# Side-chain changes in a minibinder against a putative phosphate transport regulator

The target was a putative phosphate transport regulator from Desulfovibrionaceae.

Target sequence: MFLRVPFFGLLSSHSPLRQLLDHYDKISDGVKLMEESLECYIGGEGHCKAFEDLTREVDVLEDQADKIKRSIRNHLPRGLFLPVDRTVFFDYTRRQDNILDEGQKALNVLFVRPLAIPLEFHKEMLEFVGEVTETVKLLRPALESTVELLHGKHYDRAVTKNLIRTVRTSHKVVFKRYHSITSHIYNAEVGFKDFHQLLEFVEEMYSVSHNTEGCADLLRAMIAK

Starting binder sequence: NDEERERREALQLTRQLLQFAQRILQDGDKPTKSDVKIAGRLVRLAARTLDESDDSGSGESRRLRRRIRRLQRIIRREERRLAQ

Every structure and binding outcome described here was computed, not measured.

## 1. Glu6 to Arg and Glu9 to Ala

The first mutant combined Glu6 to Arg with Glu9 to Ala, and computed binding went down. In the binder's first helix, Glu6 had rested against the target's Lys49, which Glu9 also grazed. The mutant could not be placed reliably on the target. Removing acids near a lysine while adding a positive charge may have been unfavorable, and the starting sequence remained the working design.

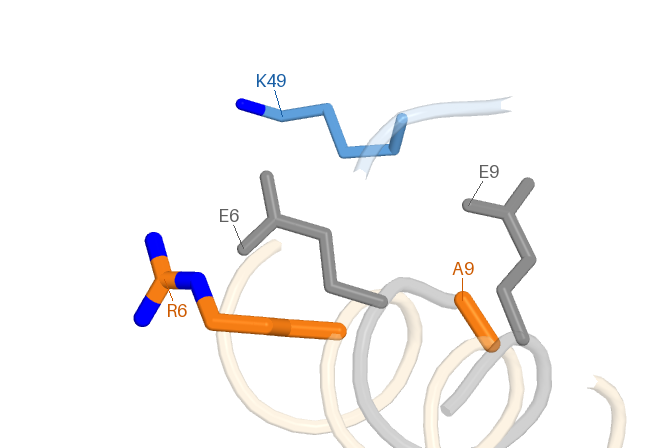
Glu6 to Arg and Glu9 to Ala near target Lys49, with old side chains in gray, new ones in orange and target residues in blue. Throughout, dashed lines are the polar contacts of just the one model drawn; a bond that most other predictions lack is treated as absent in the text.

## 2. Asn1 to Asp and Arg23 to Tyr

Changing Asn1 to Asp and Arg23 to Tyr reduced predicted binding. Asn1, at the binder's tip, had made no lasting contact, while Arg23 in the first helix had brushed the target's Leu119. No dependable complex emerged, and such sparse contacts did little to explain why. Neither mutation was kept.

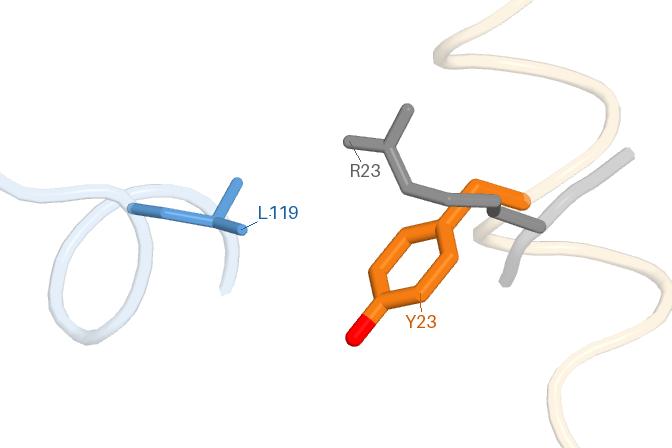
Arg23 to Tyr beside target Leu119.

## 3. Asp35 to Lys and Glu52 to Ala

Asp35 to Lys, paired with Glu52 to Ala, gave a predicted loss. Both lay in the binder's second helix, where Glu52 had no stable partner. Asp35 had formed a salt bridge with the target's Lys123, although it also sat near the like-charged Glu127. Reversing its charge probably sacrificed more at Lys123 than it recovered at Glu127, but the mutant's position was too uncertain to confirm this. The pair was discarded.

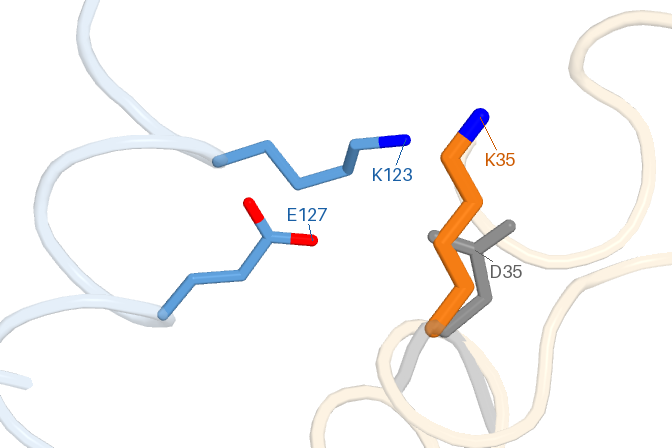
Asp35 to Lys with target Lys123 and Glu127, the mutant overlaid on the earlier design's pose.

## 4. Phe20 to Ile and Arg48 to Trp

With Phe20 changed to Ile and Arg48 to Trp, computed binding fell. Phe20 in the first helix had lain against the target's Gly43, His122 and Leu126, and Arg48 in the second had paired with its Glu36. Isoleucine offers a smaller, differently shaped surface, and tryptophan cannot form a salt bridge. Either could have left the mutant without a well-defined binding mode, and the working design stood.

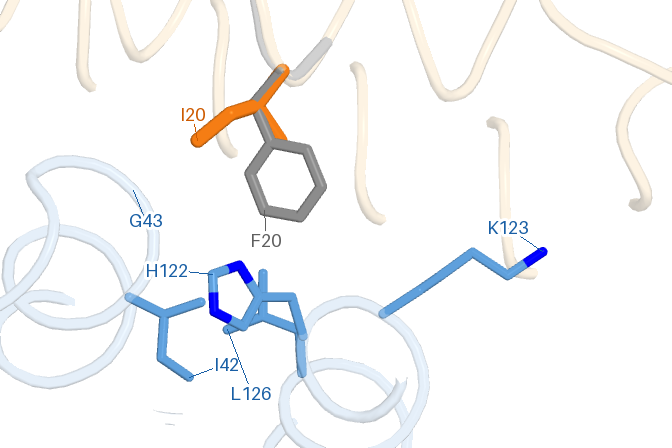
Phe20 to Ile among target Ile42, Gly43, His122, Lys123 and Leu126, superimposed on the earlier design's pose.

## 5. Gln16 to Phe and Arg41 to Tyr

Predicted binding was reduced by Gln16 to Phe together with Arg41 to Tyr. Gln16 in the first helix had touched the target's Gly44. Arg41 in the second had lain along its Glu35 and Glu39, forming a salt bridge to Glu35. Aromatic rings plausibly suited neither the exposed backbone nor the acidic patch, though the model gave no trustworthy arrangement to inspect. Both were dropped.

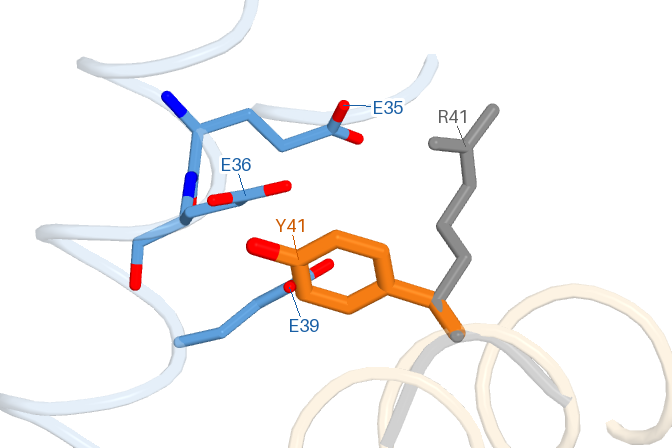
Arg41 to Tyr near target Glu35, Glu36 and Glu39, shown on the earlier design's pose.

## 6. Ala10 to Lys and Gln19 to Asn

Ala10 to Lys and Gln19 to Asn together produced a predicted gain. Neither of these first-helix positions held a steady contact with the target before or after, so the contacts did not explain the result. An indirect effect on the helix or its charge was possible. This mutant became the working design.

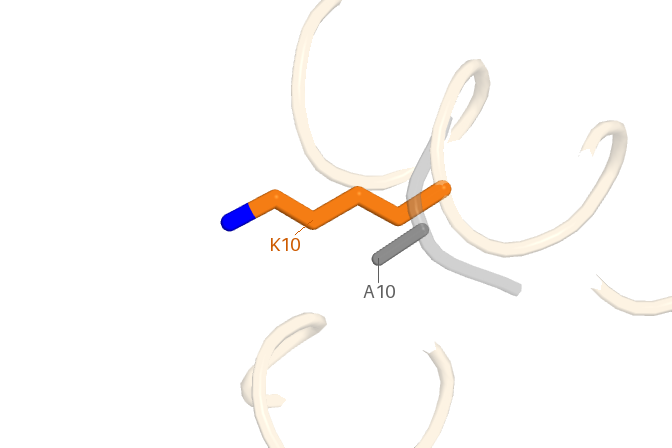
Ala10 to Lys, with no target residue near enough to be drawn.

## 7. Glu9 to Thr and Arg41 to Tyr

When Glu9 to Thr was combined with Arg41 to Tyr, computed binding dropped sharply. Glu9 had only skimmed the target's His47 and Lys49, whereas Arg41 by now formed salt bridges with both Glu35 and Glu39. The mutant found no convincing placement. Losing the arginine's charge was the likelier cause, although Tyr41 was never tested alone, and neither mutation was retained.

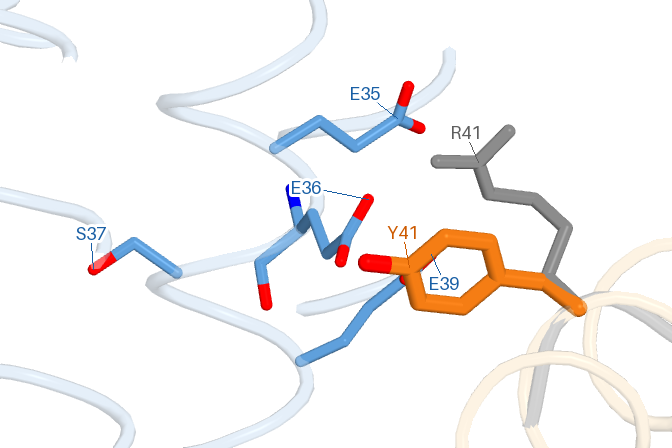
Arg41 to Tyr with target Glu35, Glu36, Ser37 and Glu39, overlaid on the earlier design's pose.

## 8. Ile38 to Met

The single mutation Ile38 to Met caused a large predicted loss. From the binder's second helix, Ile38 had nestled against the target's Leu126 and Glu127, and with methionine the complex was no longer reliably modelled. Since both side chains are nonpolar, shape seemed to matter: compact, branched isoleucine may have fitted where a longer, more flexible chain did not. Ile38 stayed.

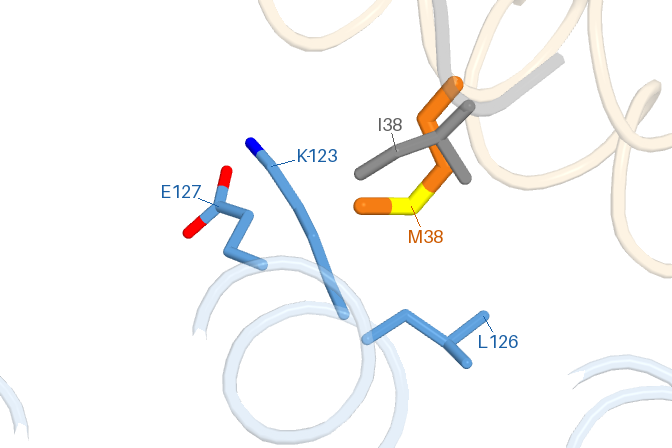
Ile38 to Met beside target Lys123, Leu126 and Glu127.

## 9. Glu6 to Trp and Leu17 to Phe

Computed binding went down steeply with Glu6 to Trp and Leu17 to Phe. Glu6 had been in marginal contact with the target's Lys49, while Leu17, further along the first helix, had sat against its Gly43. Glycine lets a neighboring helix approach closely, so a rigid ring there may have crowded the interface. With no clear docking position and two mutations at once, this remained an inference. Both were set aside.

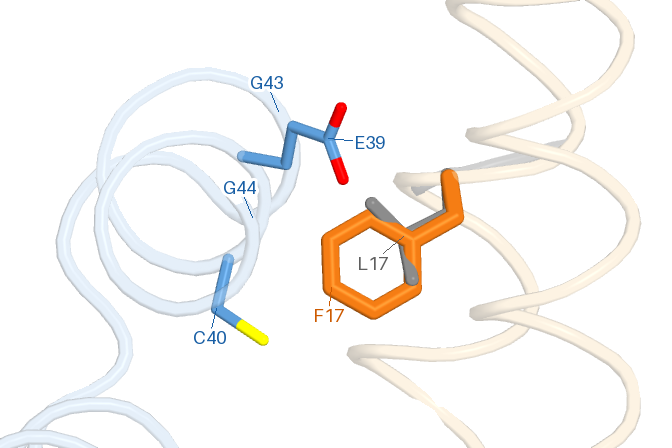
Leu17 to Phe near target Glu39, Cys40, Gly43 and Gly44, placed on the earlier design's pose.

## 10. Leu13 to Ile and Arg23 to Gln

A mutant carrying Leu13 to Ile and Arg23 to Gln showed greatly reduced predicted binding. Leu13 in the first helix had lightly touched the target's Cys40, Gly44 and Ala50, and Arg23 its Leu119. These faint contacts hardly accounted for the loss of a well-defined complex. Isoleucine branches next to the backbone and favors helices less than leucine, which might have contributed. The working design was unaltered.

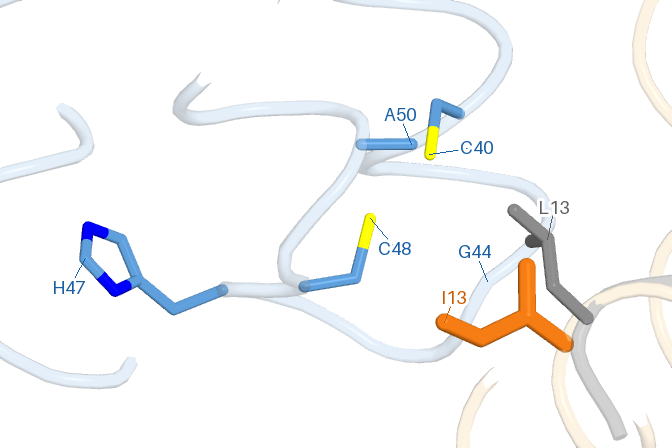
Leu13 to Ile among target Cys40, Gly44, His47, Cys48 and Ala50.

## 11. Glu6 to Ile

Glu6 to Ile left predicted binding essentially unchanged. The glutamate's glancing contact with the target's Lys49 disappeared, and isoleucine found no regular partner. An acid at this position therefore seemed dispensable, which pointed toward Phe17, or the bulk of Trp6, as the difficulty in the ninth mutant. The mutation was not adopted.

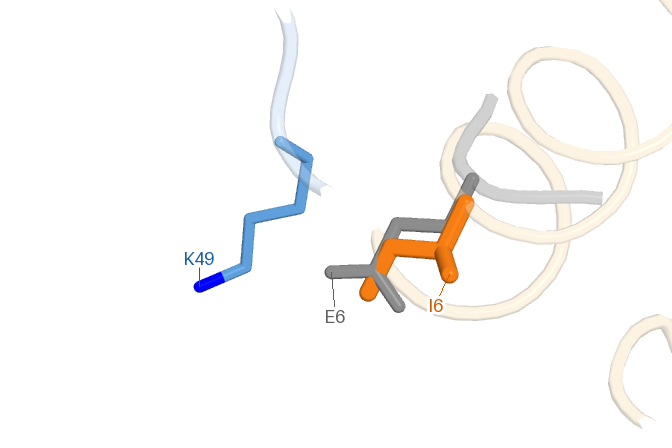
Glu6 to Ile near target Lys49.

## 12. Gln16 to Asn

Shortening Gln16 to Asn brought a large predicted gain. Glutamine had rested on the target's Gly44 and hydrogen-bonded to His47, whereas asparagine settled against Gly43 and hydrogen-bonded to its backbone.

Neighboring contacts shifted too. The binder's Leu13 met Gly43 as Leu17 and Phe20 left it, Phe20 reached the target's Ile42, and the binder's Leu42 engaged Glu39. The shorter amide apparently matched the backbone exposed at the glycine and let the helices seat differently. Asn16 entered the working design.

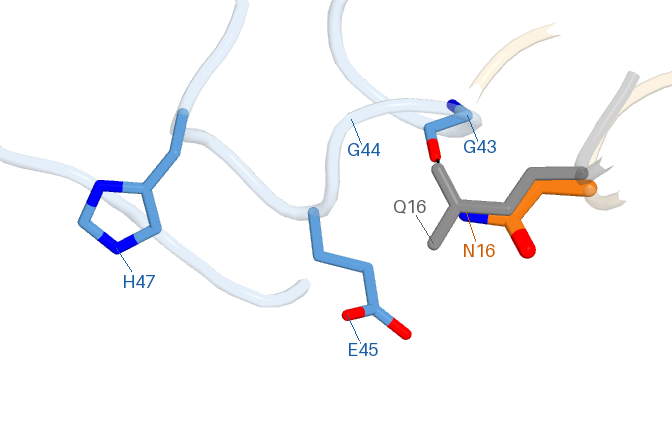
Gln16 to Asn with target Gly43, Gly44, Glu45 and His47.

## 13. Phe20 to Tyr and Arg48 to His

Phe20 to Tyr with Arg48 to His sent computed binding far down. Phe20 had been lodged against the target's Ile42, His122 and Leu126, and Arg48 had kept its salt bridge to Glu36. The mutant's placement was unresolved. Tyrosine may have pushed a hydroxyl into a largely nonpolar site, while histidine is shorter than arginine and mostly uncharged. Neither was carried forward.

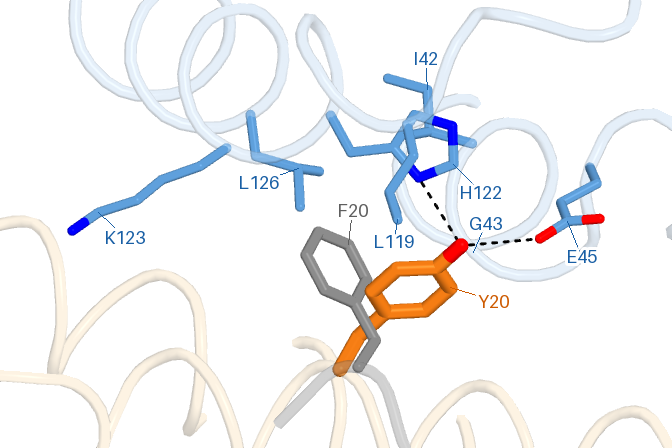
Phe20 to Tyr among target Ile42, Gly43, Glu45, Leu119, His122, Lys123 and Leu126.

## 14. Arg48 to His

On its own, Arg48 to His reduced predicted binding. The salt bridge to the target's Glu36 vanished and histidine made no lasting contact in its place, suggesting a need for a long, positive side chain. The loss was smaller than in the preceding mutant, implying that Tyr20 had added a cost of its own. Arg48 was retained.

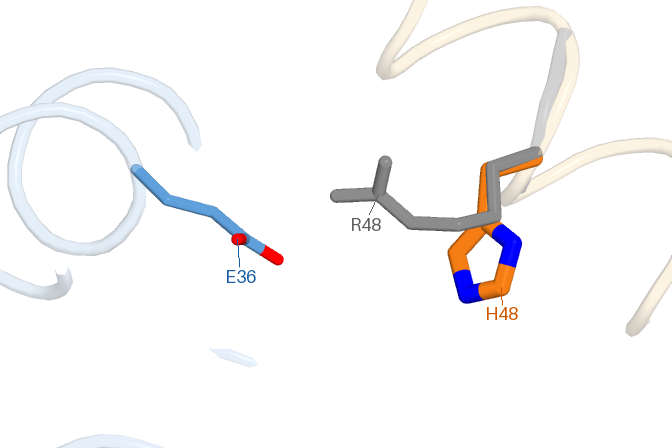
Arg48 to His beside target Glu36.

## 15. Gln12 to Arg and Phe20 to Leu

Computed binding went up with Gln12 to Arg and Phe20 to Leu. Gln12 in the first helix had lacked a steady partner, but arginine formed a salt bridge with the target's Glu45 and a hydrogen bond to the Gly44 backbone. Leu20 kept only the contact with His122. Meanwhile the binder's Leu17 gained contact with Glu39, Arg23 with Leu119, and Leu42 with Leu126.

The new polar contacts offered a plausible explanation, but repacking around the smaller leucine might also have helped. Both mutations joined the working design.

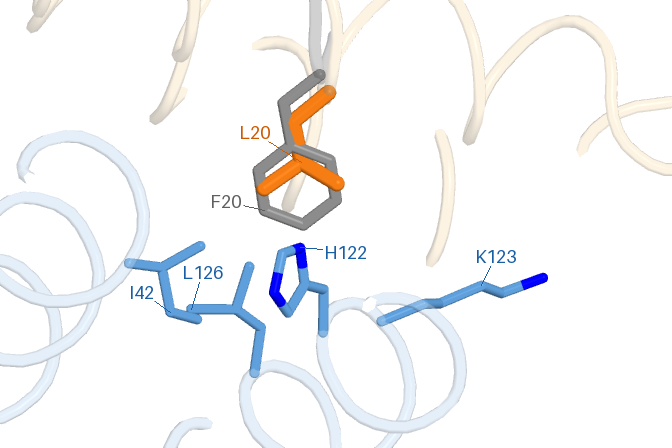
Phe20 to Leu with target Ile42, His122, Lys123 and Leu126.

## 16. Asn16 to Leu and Leu42 to Ile

Asn16 to Leu and Leu42 to Ile led to a large predicted loss. Leu16 lay against the target's Gly44 and Glu45, but could not supply asparagine's hydrogen bond to Gly43. In the second helix, the binder's Ile42 still touched Glu39 but no longer reached Leu126.

The binder's Leu17 moved from Glu39 to Gly43, Leu13 lost Gly43, and Leu20 lost His122, to which Arg23 now hydrogen-bonded. This partly reversed the rearrangement seen with Asn16, suggesting that the backbone hydrogen bond had helped hold it, although the binder's Ile42 may have shared responsibility. The mutant was not kept.

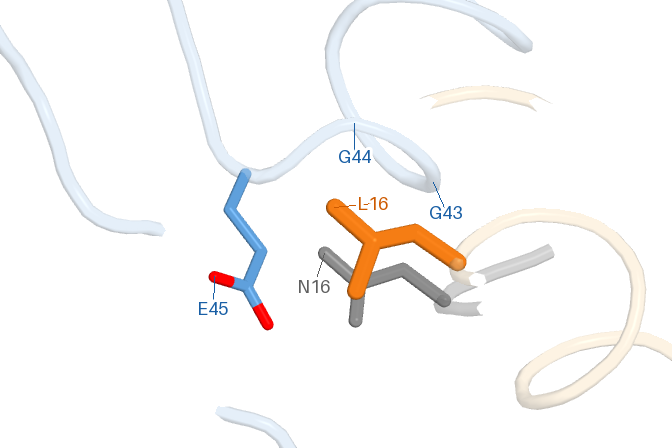
Asn16 to Leu near target Gly43, Gly44 and Glu45.

## The final design

The fifteenth mutant was the best overall, carrying Ala10 to Lys, Gln12 to Arg, Gln16 to Asn, Gln19 to Asn and Phe20 to Leu. Its predicted binding was far better than at the start, and its interface was modelled with confidence.

Final binder sequence: NDEERERREKLRLTRNLLNLAQRILQDGDKPTKSDVKIAGRLVRLAARTLDESDDSGSGESRRLRRRIRRLQRIIRREERRLAQ

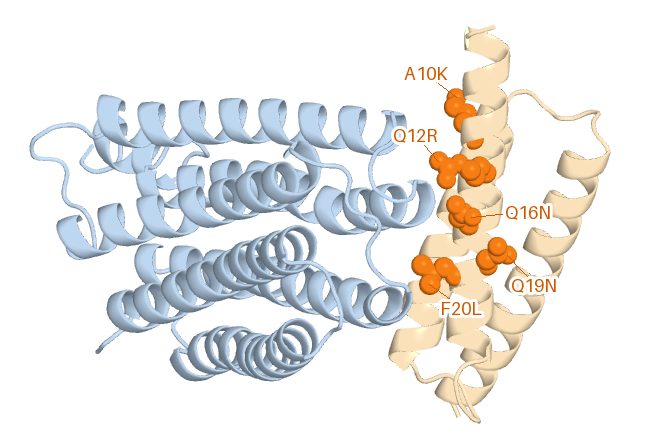
The whole final complex, with the target pale blue, the binder pale orange and side chains that differ from the start as orange spheres.

## What the target wanted from a binder

At the target's Gly43 to Glu45, the predictions favored polar side chains able to reach the backbone. The best support was for a short amide at binder position 16, with arginine at position 12 adding a salt bridge.

The favored design set the binder's Arg41 and Arg48 against the target's acidic Glu35, Glu36 and Glu39, and its Asp27 and Asp35 against Lys123. Between these charges, leucines at binder positions 13, 17, 20, 42 and 45, together with Ile24 and Ile38, covered the surface around the target's Glu39, Cys40, Gly43, His122, Lys123 and Leu126. Binder position 6 appeared to contribute little.

The predictions argued most directly against methionine at position 38 and histidine at 48. Paired mutations also cautioned against removing the charge at 41, reversing it at 35, placing nonpolar side chains at 16, or introducing Phe17 or Tyr20. Even swaps from leucine to isoleucine appeared only in mutants with large predicted losses, so nonpolar side chains could not be assumed interchangeable.